Substitutions in a minibinder against a Cytophagales phage tail protein

The site on this phage tail protein from Cytophagales poses a mixed chemical problem. A binder must cover hydrophobic side chains spread over helices, strands and loops while accommodating the charged and polar groups among them. The starting design is a 79-residue minibinder with two helices joined by a loop. All structures and binding changes described here are computed predictions, not laboratory measurements.

Target sequence: MLEKVYQSKFAVINVDNSKFFASITWTENTTHLEDQVYRKEVLNWIEAMKKCQAKYVLDDARLFNMPIAPETQEWVAKVNSESGLESLERYAMLMPEDYISRLSASQNITEAAAQRVEEATVMVRQFDARDKAIIWLGVEVA

Starting binder sequence: MSEREEREKERRRLKIRRAALTPMFFLRLHAIFMKNGVTGEEKSWDDLSDEAKEELREALENFDEMVDDVEEKLEELKN

The two are predicted to dock like this:
Amino acid sequence: MLEKVYQSKFAVINVDNSKFFASITWTENTTHLEDQVYRKEVLNWIEAMKKCQAKYVLDDARLFNMPIAPETQEWVAKVNSESGLESLERYAMLMPEDYISRLSASQNITEAAAQRVEEATVMVRQFDARDKAIIWLGVEVA
Amino acid sequence: MSEREEREKERRRLKIRRAALTPMFFLRLHAIFMKNGVTGEEKSWDDLSDEAKEELREALENFDEMVDDVEEKLEELKN
């Protein structure tokens, strides 16, 4: 059963320990999110995933609007890699719908960057619909 | 911990780092669209102002550089 384990103005974290499932839902208040506060939210999210030994993760960023600096982008990738998320098998990220649709329908960025954007990893995938993400994760959650 | 186990853990760390870069890049692109008020059904790269296109080019360069760095490190861990 899903249990809310964290809530802030910017994010809600739910966990189902019996299914090794964790989810974060970012809120529209992230429009006003400053970098140092965002980094604290990320660390709280990482701790939640580690505590429940998450195998299947849903990161719902559909309402996420914070401008992310390149230094922050690199920092998030680094701390996720260094945090020893040993149990992680699948990480589904829900993207803002209009972004995903527009990238697939709009004009090209460079061919090299486009190829790198389209490369799927075994572990992490982007989705525009929650039900598609849940199917890929292979878990029965509400 | 053996050298093999340490190398396998480092390879996993780098793969996670690589995997995280793509969704962070998408969130950064989304912020560029929102900042520049590009809304509606036909949001695209062509709808961006010259300033927004410069921000996009920078974001692409940052992404490419971060991916190159990780992939180079992954290559160093082969065999």

Every substitution is in the binder. Each variant is built on and compared with the reference, the best design up to that point.

1. Modeling suggests that with R17K and M24Q, both in helix 1, the binder retains about the same affinity. Lys17 stays against target Ala77 but lacks the arginine's salt bridge to Glu74. Gln24 gives up the methionine's contact with target Ile68 and hydrogen bonds to Tyr38 and Gln73. These gains and losses may offset each other. The starting design remains the reference.

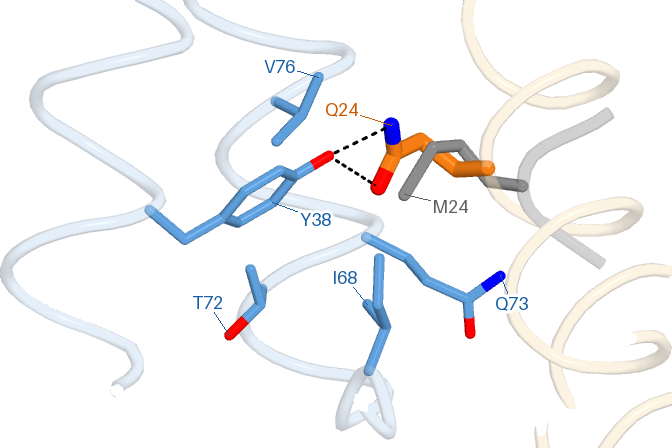
M24Q is shown with target Tyr38, Ile68, Gln73 and Val76, with the old side chain gray, the new one orange and target residues blue. Each close-up shows one of several predicted models, with close polar atoms joined by dashes; the text goes by what most predictions agree on, which may be fewer bonds.

2. H30Q, in helix 1, is evaluated for its effect on binding, and the prediction is favorable. His30 hydrogen bonds to target Asn65, whereas Gln30 bonds to the backbone of Ala61 and Phe64 and keeps the contacts with Pro96 and Tyr99. Its own backbone also bonds to Tyr99. The flexible amide probably reaches the target loop's main chain more easily than the rigid ring does. This variant becomes the reference.

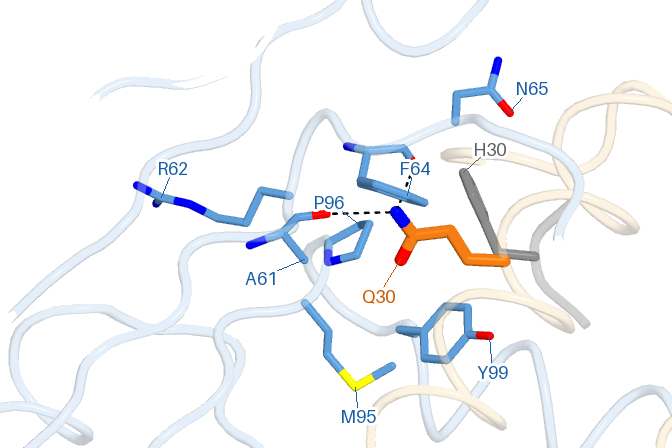
H30Q is shown with target Ala61, Phe64, Asn65, Pro96 and Tyr99.

3. If D64L and E71K, both in helix 2, are tested together, they are expected to come out ahead of the reference. Leu64 replaces a salt bridge to target Arg116 with nonpolar contact against the same residue, whose long aliphatic stem can suit a leucine. Neither residue at position 71 makes a steady contact here, although Glu71 lies near target Glu119 in the starting model, so the charge reversal may ease repulsion. The two effects cannot be separated, and both substitutions are carried forward.

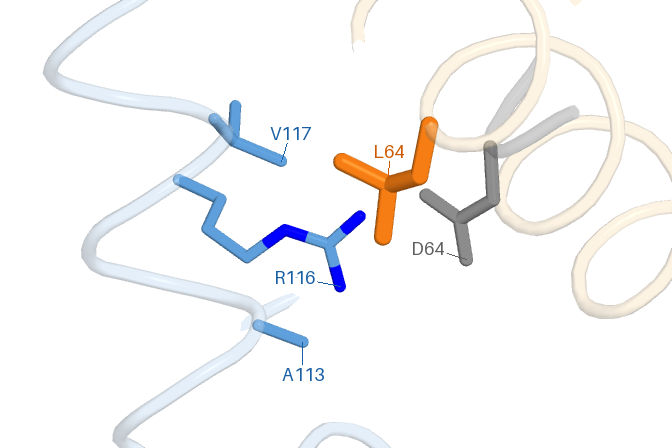
D64L is shown with target Ala113, Arg116 and Val117.

4. For binding to the target, R17M with F33N, both in helix 1, is predicted to be detrimental. Met17 keeps target Ala77 and Ser81 but loses the Glu74 salt bridge and the contact with Lys78. Asn33 still meets target Tyr99 but, unlike the phenylalanine, does not reach Arg102. Losing either the charge or the aromatic surface could be responsible, and the pair is dropped.

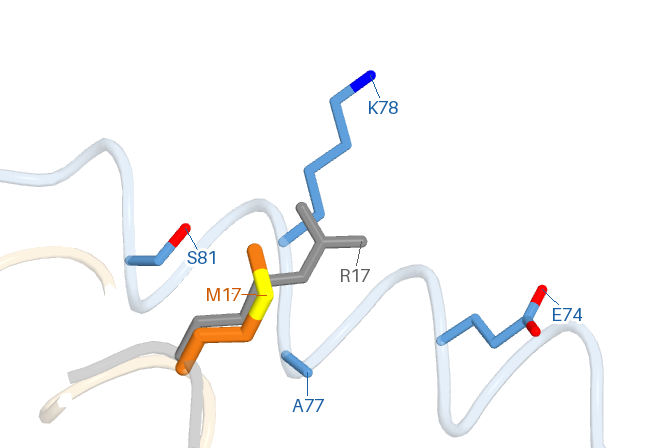
R17M is shown with target Glu74, Ala77, Lys78 and Ser81.

5. The binder is altered by R28W in helix 1, and its predicted grip is greatly loosened. Arg28 lies against target Ile68 and hydrogen bonds to that residue's backbone and to Gln73. The tryptophan variant cannot be placed reliably on the target, so its contacts are unknown. A bulky indole is probably a poor substitute for a long, flexible hydrogen bond donor here. The reference is unchanged.

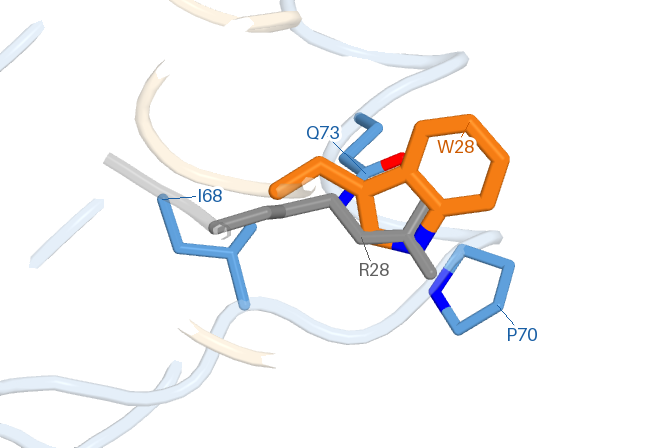
R28W is shown with target Ile68, Pro70 and Gln73.

6. Modeling suggests that with F26I, in helix 1, the binder loses much of its affinity. Phe26 sits among target Met93, Met95, Ile100, Thr121 and Gln126. Ile26 keeps the methionines and Gln126 and meets Tyr99, but loses Ile100 and Thr121, while binder Arg28 loses its Gln73 hydrogen bond. The smaller, branched side chain apparently fills this largely hydrophobic pocket less well than a flat ring. Phe26 stays.

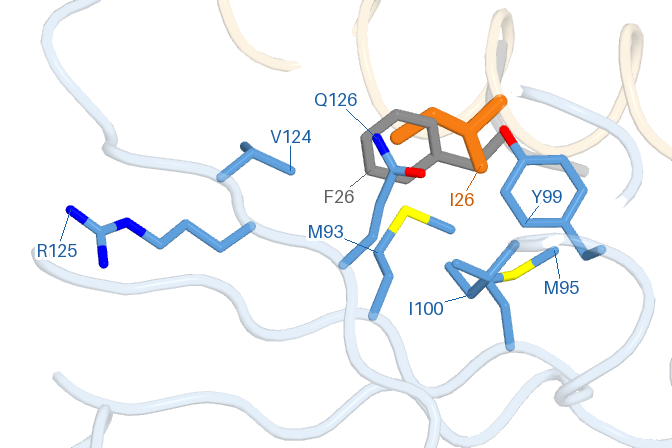
F26I is shown with target Met93, Met95, Tyr99, Ile100 and Gln126.

7. R13K and M34N, both in helix 1, are evaluated together, and the predicted effect is favorable. Position 13 only grazes target Ser81 with either side chain. Met34 simply rests against target Asn65, whereas Asn34 keeps that contact and hydrogen bonds to Asn65 and Arg102. An amide suits these polar neighbors and offers a plausible explanation, but neither substitution is tested alone. Both enter the reference.

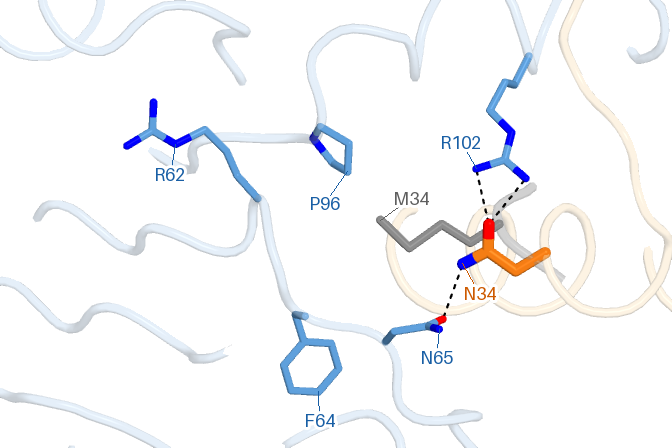
M34N is shown with target Phe64, Asn65, Pro96 and Arg102.

8. If K15Q and R17E, both in helix 1, are tested, they are expected to come out about level with the reference. Position 15 has no persistent partner before or after. Arg17 lies against target Ala77 and Lys78, and Glu17 keeps Ala77 while forming a salt bridge to Lys78. Binder Lys73, however, now sits near that same lysine, and the repulsion may offset the new bridge. Neither substitution is kept.

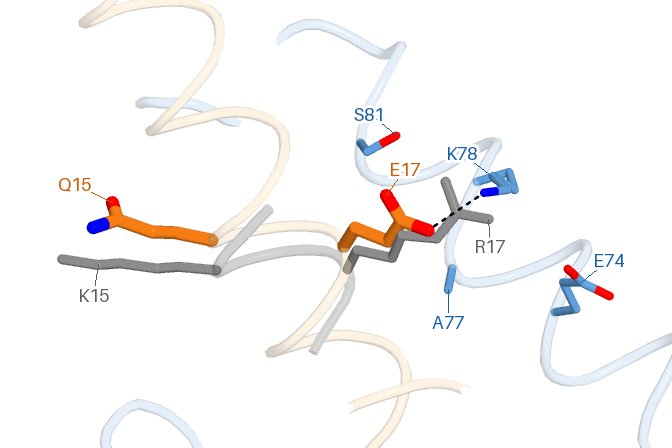
R17E, from the variant that also carries K15Q, is shown with target Glu74, Ala77, Lys78 and Ser81.

9. For binding, R28W in helix 1 with E42M in the loop is predicted to be strongly detrimental. In the reference, Arg28 bonds to the backbone of target Ile68 and contacts Pro70, while Glu42 only brushes target Ser104 and Ala105. The model again finds no trustworthy binding arrangement. R28W does this alone in variant 5, so it is the likely cause. The pair is discarded.

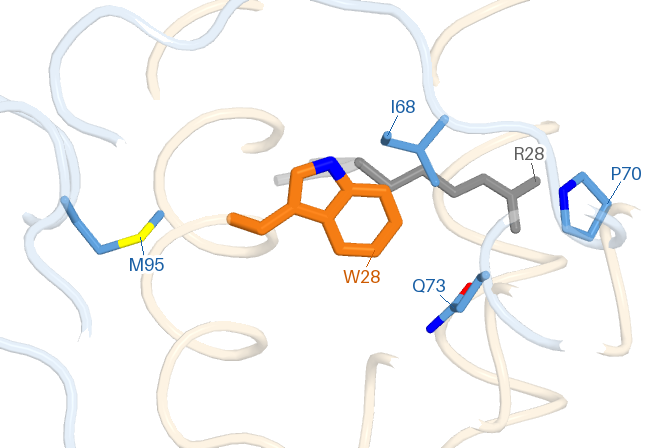
R28W is shown with target Ile68, Pro70 and Gln73, with the variant laid onto the earlier design's pose.

10. The binder is altered by K15Q alone, and its predicted grip stays about as it was. Gln15 touches target Thr121, where the lysine has no lasting partner, but this brings no evident benefit. The position appears peripheral, which also suggests that R17E is close to neutral in variant 8. The reference keeps Lys15.

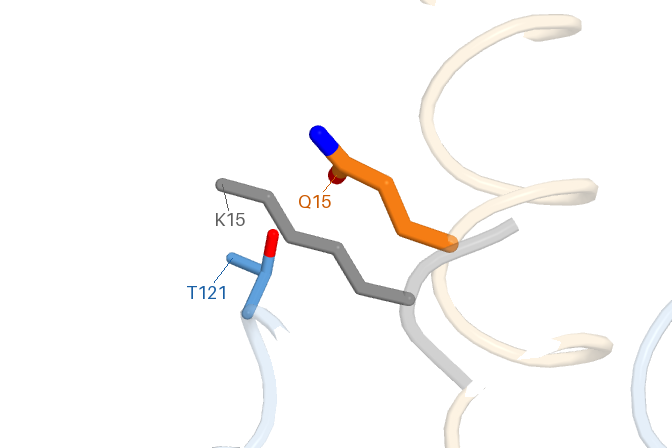
K15Q is shown with target Thr121.

11. Modeling suggests that with R17E and R28W together the binder loses affinity. Glu17 again forms a salt bridge to target Lys78. Trp28 now has a modeled position, against target Pro70 and Gln73, but lacks the arginine's hold on Ile68. Binder Leu21 also loses Gln73. The tryptophan is the likelier liability, though the contacts do not establish why the penalty is smaller than in variants 5 and 9. The reference stands.

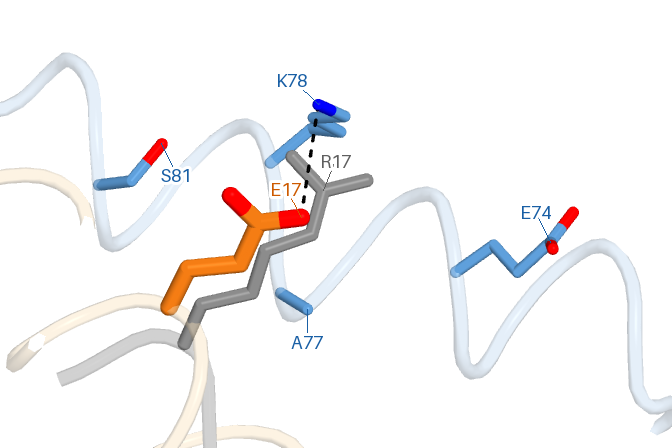
R17E is shown with target Glu74, Ala77, Lys78 and Ser81.

12. R12N and R28K, both in helix 1, are evaluated for binding, and the prediction is unfavorable. Asn12 keeps only a trace of the arginine's contact with target Glu86. Lys28 skims target Gln73 and loses both Pro70 and the Ile68 backbone bond. Positive charge alone therefore seems unable to reproduce the contacts of Arg28, although R12N may share the cost. Both arginines are retained.

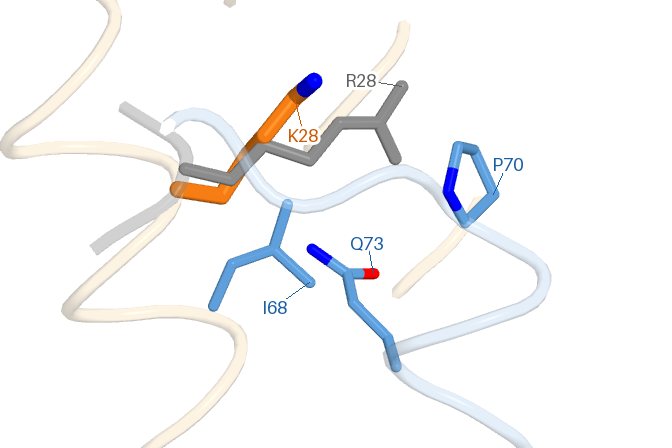
R28K is shown with target Ile68, Pro70 and Gln73.

13. If S44E, in the loop, is tested, it is expected to come out roughly level with the reference. Serine and glutamate both make only glancing contact with target Ala105. The added charge finds no partner and probably faces solvent. The substitution is not adopted.

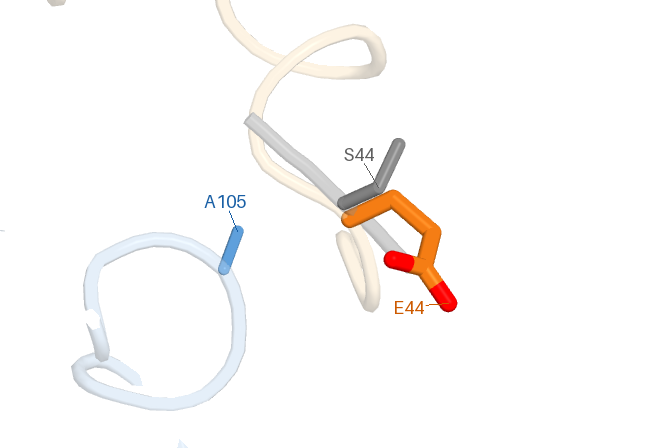
S44E is shown with target Ala105.

14. For binding, L29N in helix 1 is predicted to be strongly detrimental. Leu29 lightly touches target Leu103 and Ile109, whereas Asn29 lies against Tyr99. Nearby, binder Leu21, Thr22 and Phe25 lose their contacts with target Gln73, Val117 and Ala113, respectively. The leucine's slight direct contacts do not explain so large an effect. It may support the binder's own packing, which a polar residue less suited to helices would disturb. Leu29 stays.

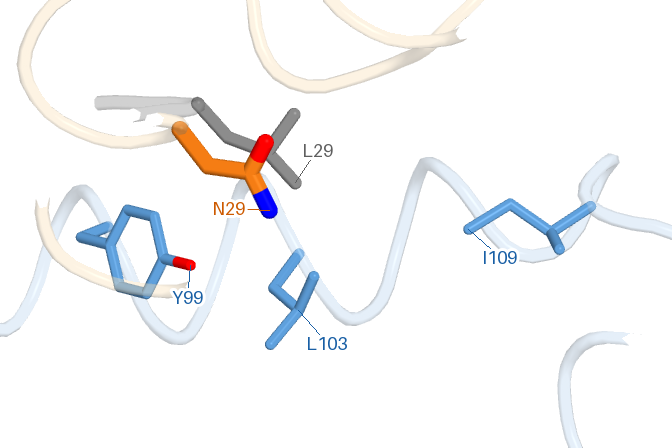
L29N is shown with target Tyr99, Leu103 and Ile109.

15. The binder is altered by A20Q in helix 1, and its modeled grip is sharply weakened. Both side chains contact target Ala77 and Asn80, but with glutamine, binder Ile16 loses Asn80, Leu21 loses Gln73 and Phe26 loses Val117. The two helices probably approach so closely here that a longer side chain displaces the binder. Ala20 is retained.

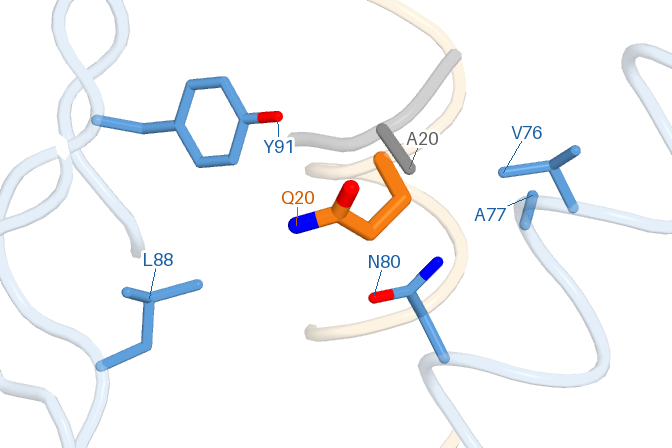
A20Q is shown with target Val76, Ala77, Asn80 and Leu88.

16. Modeling suggests that with K9G and L21F, both in helix 1, the binder suffers a large loss of affinity. Gly9 gives up a faint contact with target Glu86. Phe21 keeps target Ala77 but loses the leucine's packing and backbone hydrogen bond with Gln73. The ring may fit poorly against the target helix, and glycine may destabilize the binder's own. Their shares are unresolved, and neither is kept.

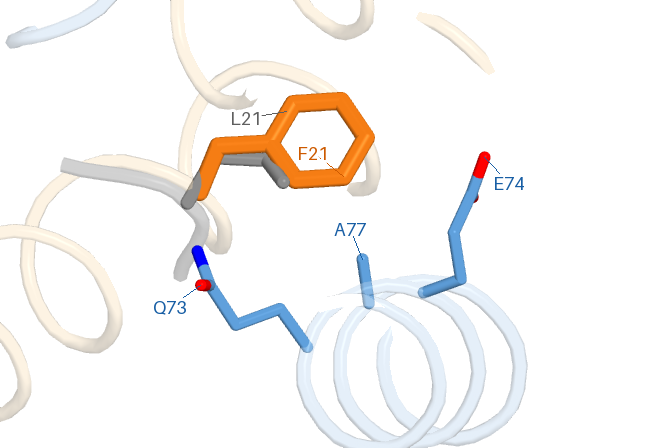
L21F is shown with target Gln73, Glu74 and Ala77.

17. N62I and M66S, both in helix 2, are evaluated together, and the prediction is strongly unfavorable. Ile62 loses the asparagine's contact with target Pro70. Met66 covers target Pro70, Gln73 and Glu74, whereas Ser66 offers only a hydrogen bond to Glu74. That bond evidently does not make up for the changes, which probably cost packing around the proline. The reference is unchanged.

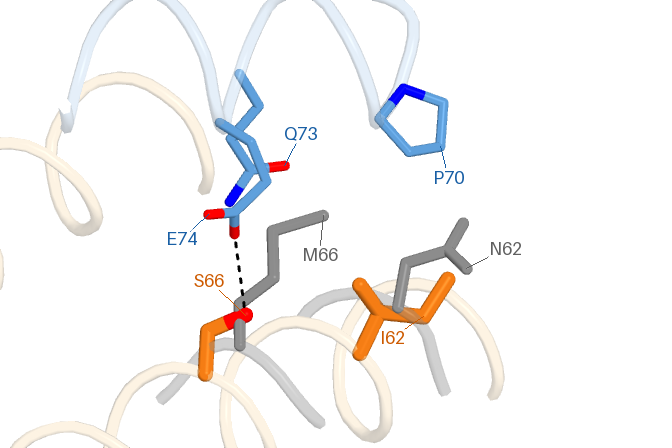
M66S and N62I are shown with target Pro70, Gln73 and Glu74.

18. If E42S in the loop and D68N in helix 2 are tested, they are expected to fall behind the reference. Ser42 loses marginal contacts with target Ser104 and Ala105. Neutral Asn68 loses the aspartate's salt bridge to target Arg116 and finds no other partner. The lost ion pair is the more plausible cause, though it is not isolated. The pair is dropped.

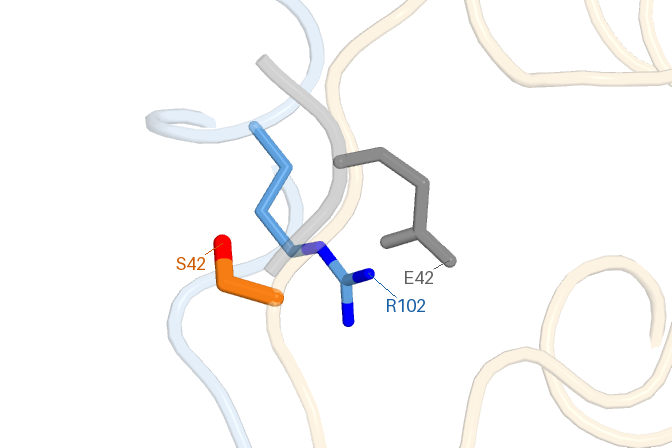
E42S is shown with target Arg102, with the old binder laid onto the new pose.

19. For binding, A31M with F33W, both in helix 1, is predicted to be detrimental. Ala31 just reaches the target loop from Asn65 to Pro67, while Met31 presses against it and Phe64. Trp33 keeps target Arg102 and Leu103, adds Tyr99 and hydrogen bonds to Ser106, but loses the backbone bond to Arg102. Elsewhere, binder Leu21 loses target Gln73 and Phe63 loses Arg116. The added bulk may improve local contact at the expense of the overall fit. Neither substitution is kept.

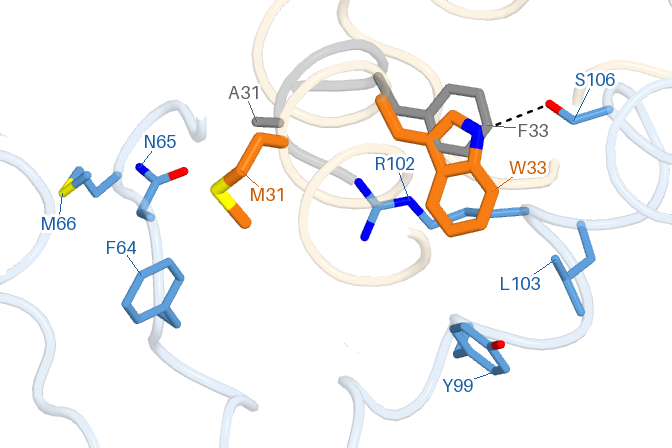
F33W and A31M are shown with target Phe64, Asn65, Tyr99, Arg102, Leu103 and Ser106.

The best design is variant 7, which carries R13K, H30Q, M34N, D64L and E71K. It is predicted to bind far better than the starting design, and its interface is modeled with confidence. In this model binder Lys71 forms a salt bridge with target Glu119, while Gln30 retains steady contact only with target Tyr99, so its earlier hydrogen bonds are uncertain.

Final binder sequence: MSEREEREKERRKLKIRRAALTPMFFLRLQAIFNKNGVTGEEKSWDDLSDEAKEELREALENFLEMVDDVKEKLEELKN

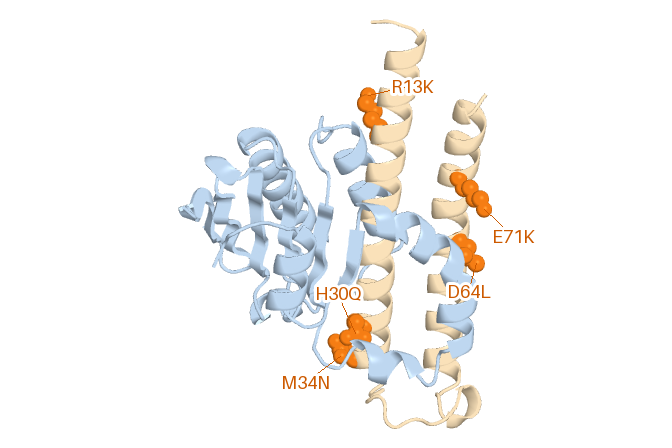
The whole final complex is shown with the target pale blue, the binder pale orange and the side chains that differ from the start as orange spheres.

The predictions favor a binder whose first helix carries a closely fitted, mostly hydrophobic face. Single substitutions support a small Ala20 against target Ala77 and Asn80, an aromatic Phe26 near target Val117 and Gln126, and a nonpolar Leu29. They also favor Arg28, which reaches the target's Ile68 backbone, and Gln30 beside target Tyr99. Binder Pro23 and Leu27 cover target Met93, and Trp45 and Leu60 cover target Ile109, though none of these is varied.

Paired substitutions point less directly to the binder's Leu21 against target Gln73, Asn62 and Met66 around target Pro70, and Phe33 and Asn34 near target Arg102. They also favor Leu64 and Asp68 on target Arg116, and Lys71 opposite target Glu119. Binder positions 15 and 44 appear tolerant. The predictions argue against extra bulk at binder position 20, a smaller branched residue at 26, tryptophan at 28 and a small polar residue at 29, and they caution against enlarging 31 and 33 together merely to add contact.